# An antibody Fv against an acidic face of acyl carrier protein

A lone tyrosine stood out on this face of an Actinomycetes acyl carrier protein, beside a small hydrophobic patch bordered by acidic side chains. The binder was an antibody Fv, and a script made each mutant from the baseline, the best design up to that point. All structures and outcomes were computed rather than measured, with each effect judged by comparing predicted interfaces.

Target sequence: MTDVYQQLVEILTTRFETEPDEIGPDVTFEELDLDSLFMVELALVLQKEFNVKIADEDATPRTTIGALAGVIEASLSRAA

Starting Fv: VH: EVQLQQSGAELVKPGASVKLSCTASGFSITSLVIHWVKQRPEKGLEWIGRIYPRLGLIKYDPKFQDKATITADTSSNTAYLQLSSLTSEDTAVYYCAGSDFLNKIYWGQGTTLTVSS VL: DIQMTQSPASLSASVGETVTITCRASGNVGSFFAWYQQKQGKSPQLLVYNAVNLADGVPSRFSGSGSGTQYSLKINSLQPEDFGSYYCQHFRFGPWTFGGGTKLEIK

Backbone model:
């Protein structure tokens, strides 16, 4: 729905080969089989793509897709 | 708002093939996963398969693997369901449904297919 | 595959009554769960998504609840337009699976 959320879905399906059927706002990254190492890579990709900083505690395997998108949205709003 | 418009009713003979269409408006179909669902009163709602048109990723229920072919044409914003080697068991209403990645689902109006000799 | 057990299969009620339809999943489906209303000759209409969220235009007399494997649809103060069929659906892991349906008829 949001532009950030849609971009996050695109990154997950293209760069992390996530199955489209498994994506939803309340899904955690560990449910997508993303471990801590993959979360570091994801966070780096997102920081570059959105030009934001993401705290380590906001991008963990227990974080949901919706929550991470919300963190990025909040960062973009403060920067503006 | 997302609307899915399906093609009109079909009356076909056993052994033939048919191609049903599902055109999106209000959204690009590349923002959706497009699913196909069969409904007969005594069999309920049966999932046939889906396509994610943005990446061309297709999945079928195994019992429809040899019956159905799902495709999409992003330039016309249309998804298709082709059914082959039709029999009376294929007589049903066929729905397309689009799911967004926020767990919301949008349904087409359905296409009635009648297979009769 | 996760199976959906919906109950009751049919239900008779009067306008103004409150009814509850239940659905049990054979495995945890979380918020990948929806409720539909279907009128005869029409497509399914989304009532509830994310297990608890009312779809646009759905009256507040409808409510969805539940998580994990147990889900309920409650209809308060039934109206004439509420009679029809209701289906639950999960879409977590693999193919979509639907409940067998509940036909809600006027008493």
């Amino acid at each position: 729905m949001t532009d950030v959320y849609q971009q996050l879905v695109e990154i997950l399906t293209t760069r992390f080969e996530t199955e489209p059927d498994e994506i939803g706002p309340d899904v955690t990254f560990e449910e997508l089989d993303l471990d801590s190492l993959f979360m570091v890579e994801l966070a780096l990709v997102l920081q570059k793509e959105f030009n934001v900083k993401i705290a380590d505690e906001d991008a963990t395997p227990r974080t949901t897709i919706g929550a991470l998108a919300g963190v990025i949205e909040a960062s973009l709003s403060r920067a503006a | 708002e997302v609307q899915l418009q399906q093609s009109g009713a079909e009356l076909v003979k056993p052994g033939a093939s048919v191609k049903l269409s599902c055109t999106a408006s209000g959204f690009s179909i590349t923002s959706l996963v497009i699913h196909w669902v069969k409904q007969r009163p005594e069999k309920g709602l049966e999932w046939i398969g889906r396509i994610y048109p943005r990446l061309g990723l297709i999945k079928y229920d195994p019992k429809f693997q040899d019956k159905a072919t799902i495709t999409a044409d992003t330039s016309s914003n249309t998804a298709y369901l082709q059914l082959s080697s039709l029999t009376s068991e294929d007589t049903a209403v066929y729905y397309c449904a689009g799911s967004d990645f926020l767990n919301k689902i949008y349904w087409g109006q359905g296409t009635t297919l009648t297979v009769s000799s | 595959d996760i199976q959906m057990t919906q109950s009751p299969a049919s239900l008779s009620a009067s306008v103004g009554e409150t009814v509850t339809i239940t659905c049990r999943a054979s495995g945890n489906v979380g918020s990948f769960f929806a409720w539909y209303q279907q009128k005869q000759g029409k497509s399914p209409q989304l009532l509830v998504y994310n297990a608890v969220n009312l779809a646009d235009g759905v009256p507040s007399r409808f409510s969805g609840s539940g998580s994990g494997t147990q889900y309920s649809l409650k209809i308060n103060s039934l109206q004439p337009e509420d009679f029809g069929s209701y289906y639950c659906q999960h879409f977590r892991f693999g193919p979509w699976t639907f409940g067998g349906g509940t036909k809600l008829e006027i008493k």

Numbering ran sequentially along each chain. Initially, heavy-chain F101 lay against target V9, P20 and I23, its backbone hydrogen-bonded to target Y5. Light-chain F32 covered target E22, I23 and V27, while basic residues from both chains paired with the surrounding carboxylates.

## CDR-H3 and the target's N-terminal end

Mutant 1 combined heavy-chain S31→G and L102→E with light-chain S31→R, and ranked far worse. Heavy-chain L102 had rested on target M1, Y5 and P25, whereas the serines had offered little or no contact. The model could not place the mutant reliably, so no new contacts explained the drop.

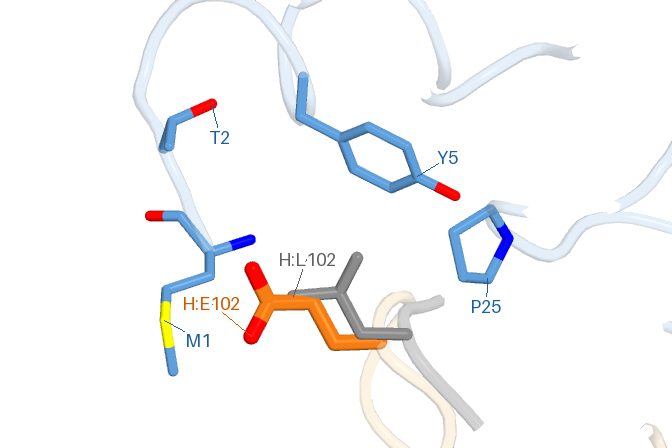
Heavy-chain L102→E on the earlier pose, with the old side chain gray, the new one orange, and target M1, T2, Y5 and P25 blue. These views use one predicted model apiece and draw its polar contacts as dashes; the description keeps to bonds found in a majority of the models.

Mutant 2, with heavy-chain S28→T, L102→I and N103→D, also underperformed badly in silico. Heavy-chain S28 had no regular partner, and N103 had skimmed target I23, G24 and P25. An aspartate there may have been repelled by the acidic surface, but no dependable pose emerged to support that idea.

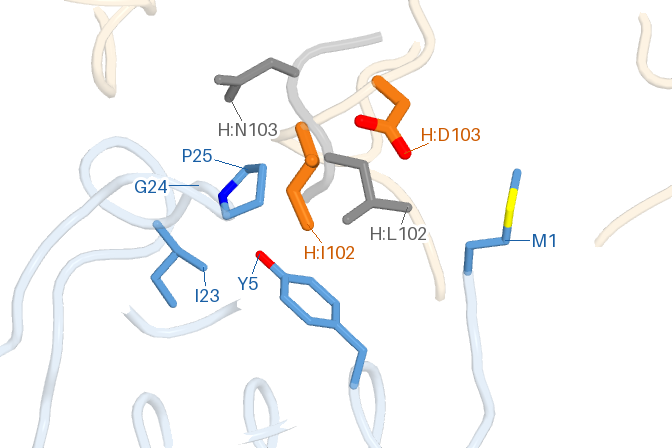
Heavy-chain L102→I and N103→D on the earlier pose, beside target M1, Y5, I23, G24 and P25.

Mutant 3 joined heavy-chain L102→E to light-chain S31→R and F91→Y. It ranked better and became the baseline. Heavy-chain E102 lost target P25 but stayed against M1 and Y5, hydrogen-bonding to the M1 backbone. In CDR-L1, where serine had only grazed target D26, light-chain R31 bonded to that residue's backbone and formed a salt bridge with target E31. A long, positive side chain plausibly suited this acidic edge.

Light-chain Y91 brushed target E22 as well as D21. Elsewhere, heavy-chain H35 gained a hydrogen bond to target D21, and light-chain F32 extended onto target E31 and L32. Because two edits were shared with mutant 1, the contrast pointed to keeping heavy-chain S31, adding light-chain Y91, or both.

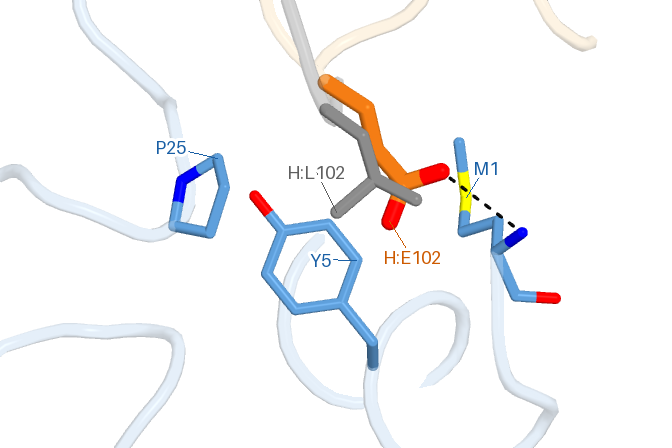
Heavy-chain L102→E with target M1, Y5 and P25.

## Loop positions in and around the contact surface

Mutant 4 carried heavy-chain K104→R with light-chain V52→A and P95→G. It outperformed the baseline by a wide margin in silico, and all three edits were carried forward. None of these positions touched the target consistently before or after, although light-chain N53 gained a hydrogen bond to target D26. Replacing a rigid proline with glycine may have let CDR-L3 settle differently, but direct contacts did not explain the gain.

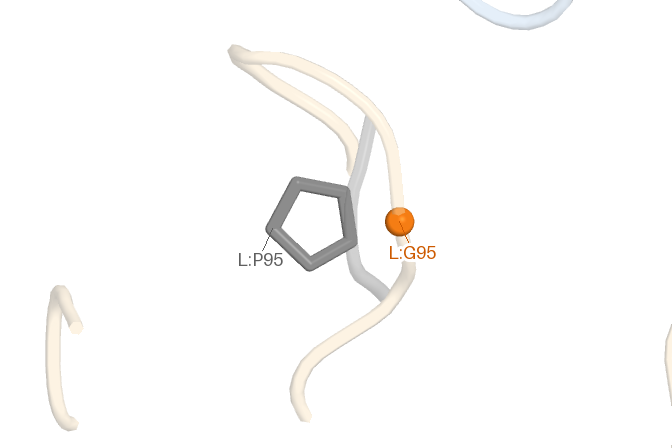
Light-chain P95→G, with no target residue near enough to be drawn.

In mutant 5, heavy-chain V33→I and E102→I with light-chain A52→V were predicted to be tolerated, ranking about level with the baseline, which was retained. Heavy-chain I33 sat against target P20, which valine had only brushed. Heavy-chain I102 covered target M1, Y5 and P25, where the glutamate by then contacted only Y5. Light-chain residue 52 remained out of contact. The added hydrophobic packing came with no net benefit, and isoleucine at heavy-chain 102 now looked a less likely culprit in mutant 2.

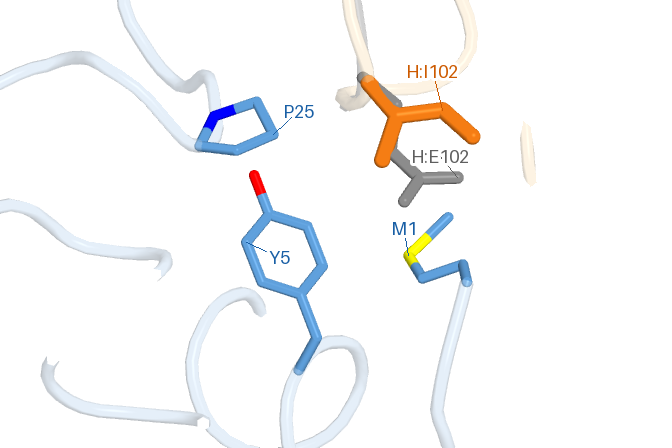
Heavy-chain E102→I with target M1, Y5 and P25.

## The hydrophobic patch and its acidic rim

Mutant 6, heavy-chain R50→F, F101→I and N103→L, was much less likely to bind, by the model. It removed the arginine paired with target E19, the ring lying on target V9, P20 and I23, and a polar side chain near target G24 and P25. No reliable pose remained. Losing either the charge or the ring could have accounted for this.

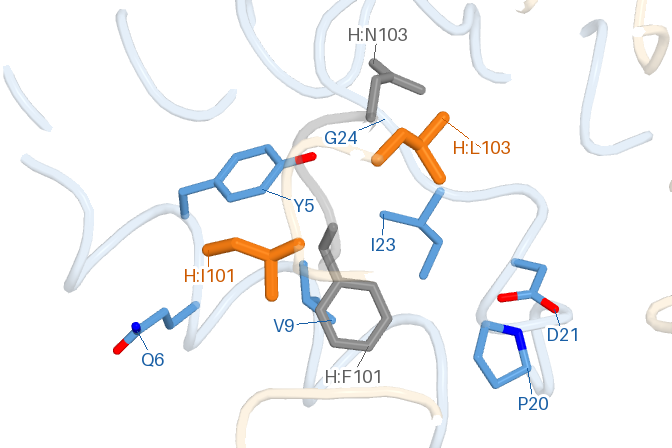
Heavy-chain F101→I and N103→L on the earlier pose, near target Y5, V9, P20, I23 and G24.

Mutant 7 brought together heavy-chain R54→T and L55→Y and light-chain R92→K, and ranked far below the baseline. Heavy-chain R54 had paired with target E10, while L55 lay along the same helix at target T13 and T14. Light-chain R92, initially paired with target E31, reached target D33 in the baseline. Lysine preserved that charge, making the CDR-H2 edits the likelier cause, though the mutant's placement was too uncertain to tell.

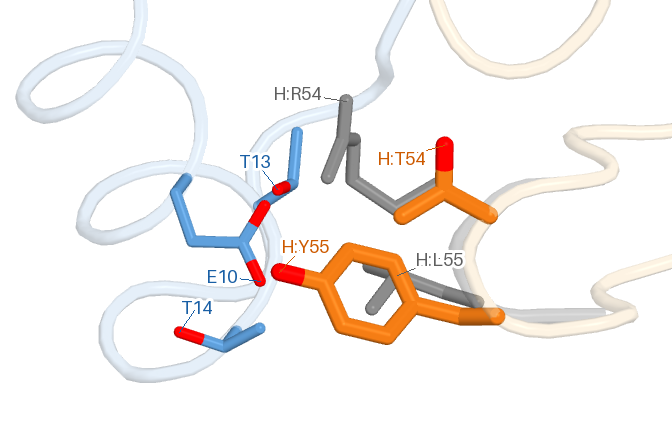
Heavy-chain R54→T and L55→Y on the earlier pose, facing target E10, T13 and T14.

Heavy-chain R50→P and N103→L with light-chain N53→Y made mutant 8, which was predicted to be severely damaging. The Fv took a different pose, with heavy-chain P50 just reaching target L37 and the other new residues lacking steady partners. The salt bridge to target E19 and the light-chain N53 bond to target D26 were gone. Proline may also have distorted the strand leading into CDR-H2.

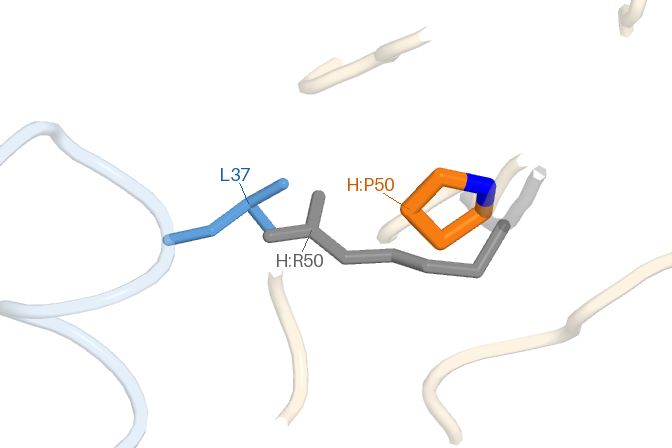
Heavy-chain R50→P near target L37, with the old binder laid onto the new pose.

Mutant 9, heavy-chain V33→F, L55→T and N103→Y, ranked far worse. Both new rings made fuller contact than their predecessors: F33 with target P20 and D21, and Y103 with target G24 and P25. Target D26 also gained bonds to heavy-chain Y103 and light-chain R31 and N50.

However, heavy-chain T55 scarcely reached target T14, heavy-chain Y52 came away from target T13 and P20, and heavy-chain H35 lost target D21. The mutant seemed to have traded its hold on the helices for less useful contacts along the target loop.

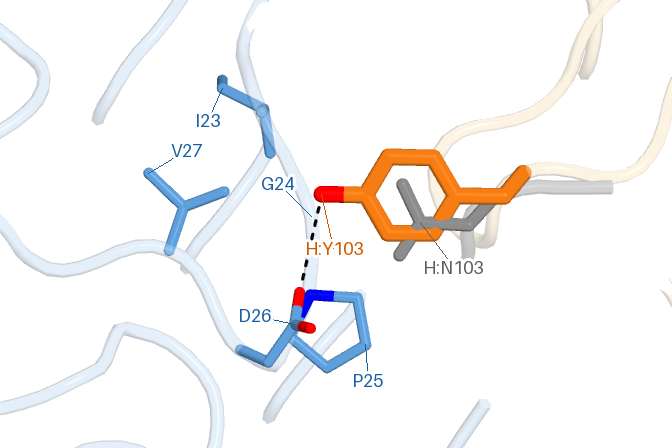
Heavy-chain N103→Y beside target I23, G24, P25, D26 and V27.

With heavy-chain R50→K and light-chain R92→G and F93→P, mutant 10 underperformed heavily in silico. The original arginines had paired with target E19 and D33, respectively, and the light-chain F93 backbone had bonded to target E22. The model found no convincing arrangement for the mutant. Lysine kept a charge, but glycine offered no side chain and proline no backbone NH, so disruption of CDR-L3 was one reasonable explanation.

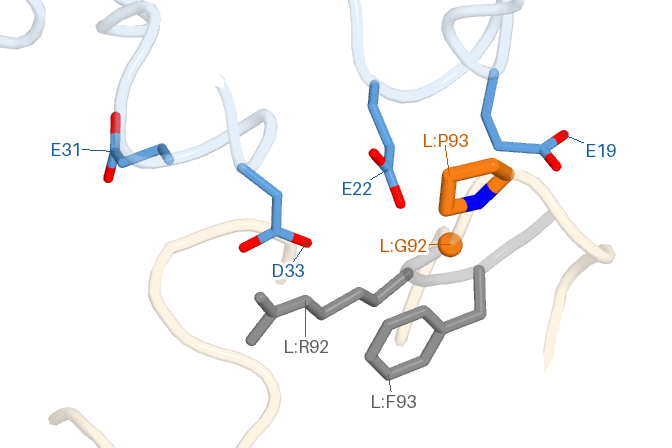
Light-chain R92→G and F93→P on the earlier pose, with target E19, E22, E31 and D33.

## Aromatic contacts and the CDR-H2 edge

Mutant 11 introduced heavy-chain F101→D and E102→Q with light-chain R31→H, a set predicted to be highly damaging. No trustworthy pose resulted. Aspartate put a charge where phenylalanine had covered nonpolar target V9, P20 and I23, probably a costly place to bury one. Histidine, shorter and mostly neutral, was also unlikely to replace the arginine's salt bridge to target E31. The effect of glutamine beside target Y5 could not be separated out.

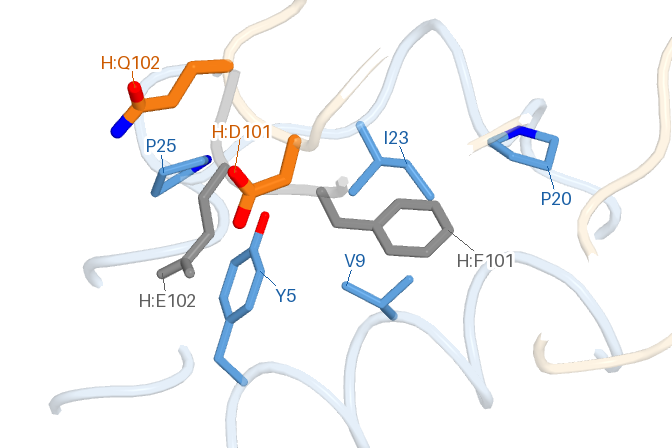
Heavy-chain F101→D and E102→Q with target Y5, V9, P20, I23 and P25.

Mutant 12, heavy-chain R54→N and F101→Q plus light-chain F32→Y, was far less likely to bind, by the model. The Fv moved to another surface, where heavy-chain Q101 met target N51, V52 and R78, and light-chain Y32 lay on target A74. Heavy-chain N54 found nothing to replace target E10. These more polar or uncharged replacements apparently no longer held the Fv at the original site.

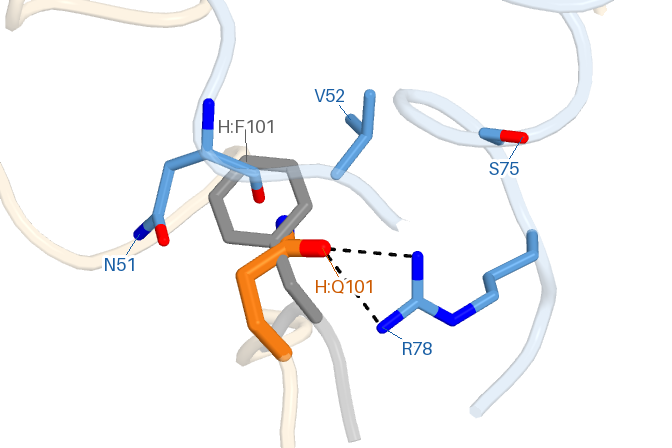
Heavy-chain F101→Q with target N51, V52, S75 and R78, the old binder laid onto the new pose.

Heavy-chain R54→Y and L55→H with light-chain Y91→N left mutant 13 ranked far worse. The edits removed the charge facing target E10, the leucine against target T13 and T14, and a ring grazing target D21 and E22. Its position on the target was unresolved. As with mutant 7, the result suggested that this helix favored a cation next to an aliphatic side chain.

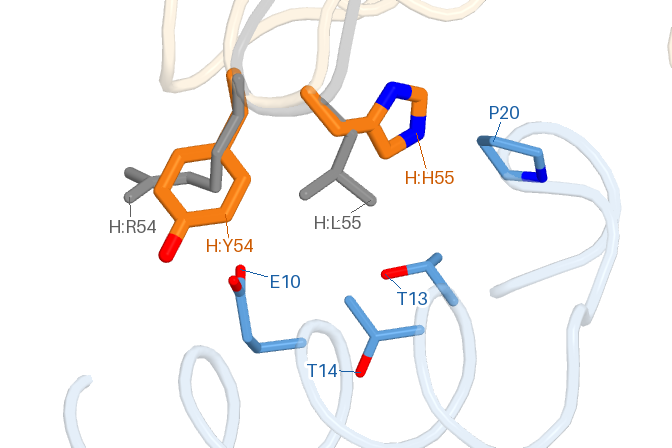
Heavy-chain R54→Y and L55→H on the earlier pose, near target E10, T13, T14 and P20.

Mutant 14 contained heavy-chain R54→Y, F101→W and N103→S, and fell well short of the baseline in silico. Heavy-chain Y54 still touched target E10 but could not form a salt bridge. Heavy-chain W101 kept the backbone bond to target Y5 and contact with V9 and I23, but spread toward target M1 and Y5 and left P20. Serine skimmed target G24 and P25 as asparagine had. The lost charge pair or the altered ring fit could have caused the large drop.

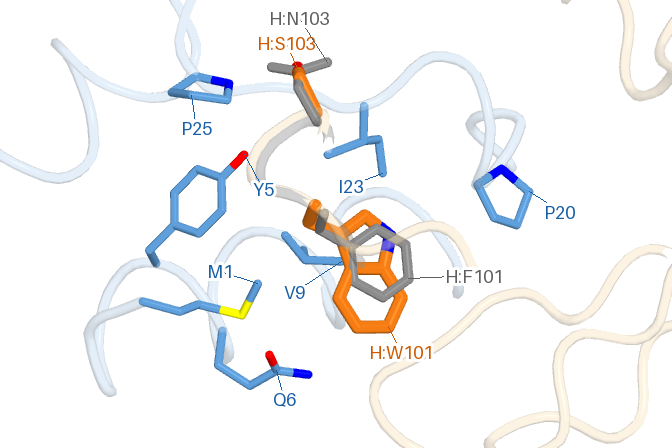
Heavy-chain F101→W and N103→S among target M1, Y5, V9, P20, I23 and P25.

## CDR-H1 and CDR-L1 around target D21 and E22

For mutant 15, heavy-chain H35→Y and K59→N with light-chain F32→E were predicted to be very damaging. Heavy-chain H35 had bonded to target D21, while K59 no longer held its initial salt bridge to target E19. Light-chain F32 had lain across target E22, V27, E31 and L32, so glutamate there probably faced like charges. Without a credible pose, that repulsion remained an inference.

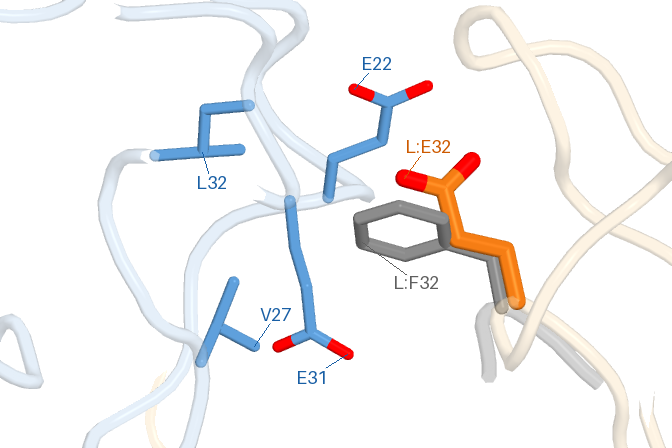
Light-chain F32→E on the earlier pose, against target E22, V27, E31 and L32.

Mutant 16, heavy-chain V33→I and I105→V with light-chain G95→P, ranked worse. Heavy-chain I33 pressed more closely on target P20 and D21 than valine had, and the other positions stayed clear of the target, so contacts did not explain the loss. Since I33 had been tolerated in mutant 5, suspicion fell on the other edits. A preference for light-chain glycine 95 would also have fitted mutant 4, but was never isolated.

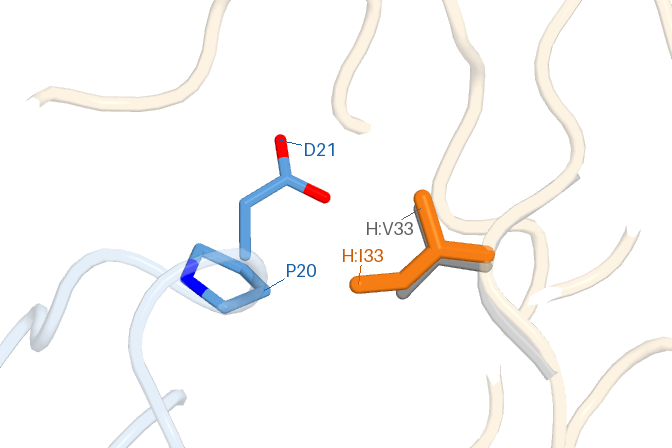
Heavy-chain V33→I with target P20 and D21.

## The whole interface

Mutant 4 was the best design overall, ranking far better than the start with a confidently predicted interface. It carried heavy-chain L102→E and K104→R, and light-chain S31→R, V52→A, F91→Y and P95→G.

Final Fv: VH: EVQLQQSGAELVKPGASVKLSCTASGFSITSLVIHWVKQRPEKGLEWIGRIYPRLGLIKYDPKFQDKATITADTSSNTAYLQLSSLTSEDTAVYYCAGSDFENRIYWGQGTTLTVSS VL: DIQMTQSPASLSASVGETVTITCRASGNVGRFFAWYQQKQGKSPQLLVYNAANLADGVPSRFSGSGSGTQYSLKINSLQPEDFGSYYCQHYRFGGWTFGGGTKLEIK

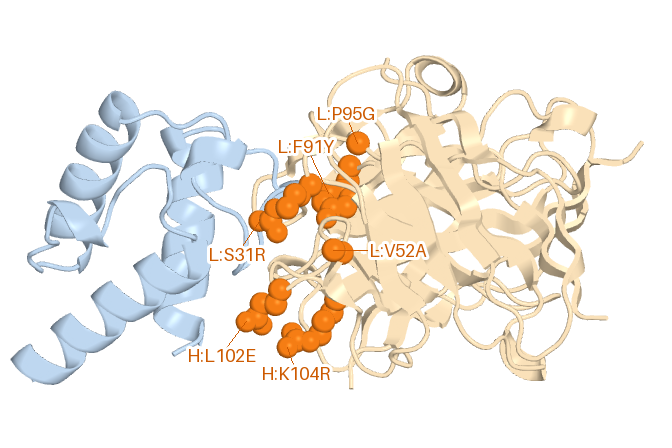
The final complex, with the target pale blue, the binder pale orange and side chains that differ from the start as orange spheres.

The predictions favored phenylalanines on the target's exposed packing surfaces: heavy-chain F101 over target V9, P20 and I23, and light-chain F32 over target V27 and L32. Aromatic heavy-chain Y52 and aliphatic L55 extended that packing to target T13 and T14.

Around them, the favored design met acids with arginines: heavy-chain R50 and R54 for target E19 and E10, and light-chain R31 and R92 for target E31 and D33. Hydrogen bonds ran from heavy-chain H35 to target D21, light-chain N53 to target D26, and the light-chain F93 backbone to target E22. Heavy-chain position 102 accepted glutamate or isoleucine, and flexibility at light-chain 95 may have helped.

Because edits came in groups, these preferences remained inferences. The predictions disfavored sets that replaced heavy-chain F101, removed the rim arginines, put an acid at light-chain 32, or added bulky rings while giving up CDR-H2 packing. They favored a snug hydrophobic center surrounded by long, positively charged side chains.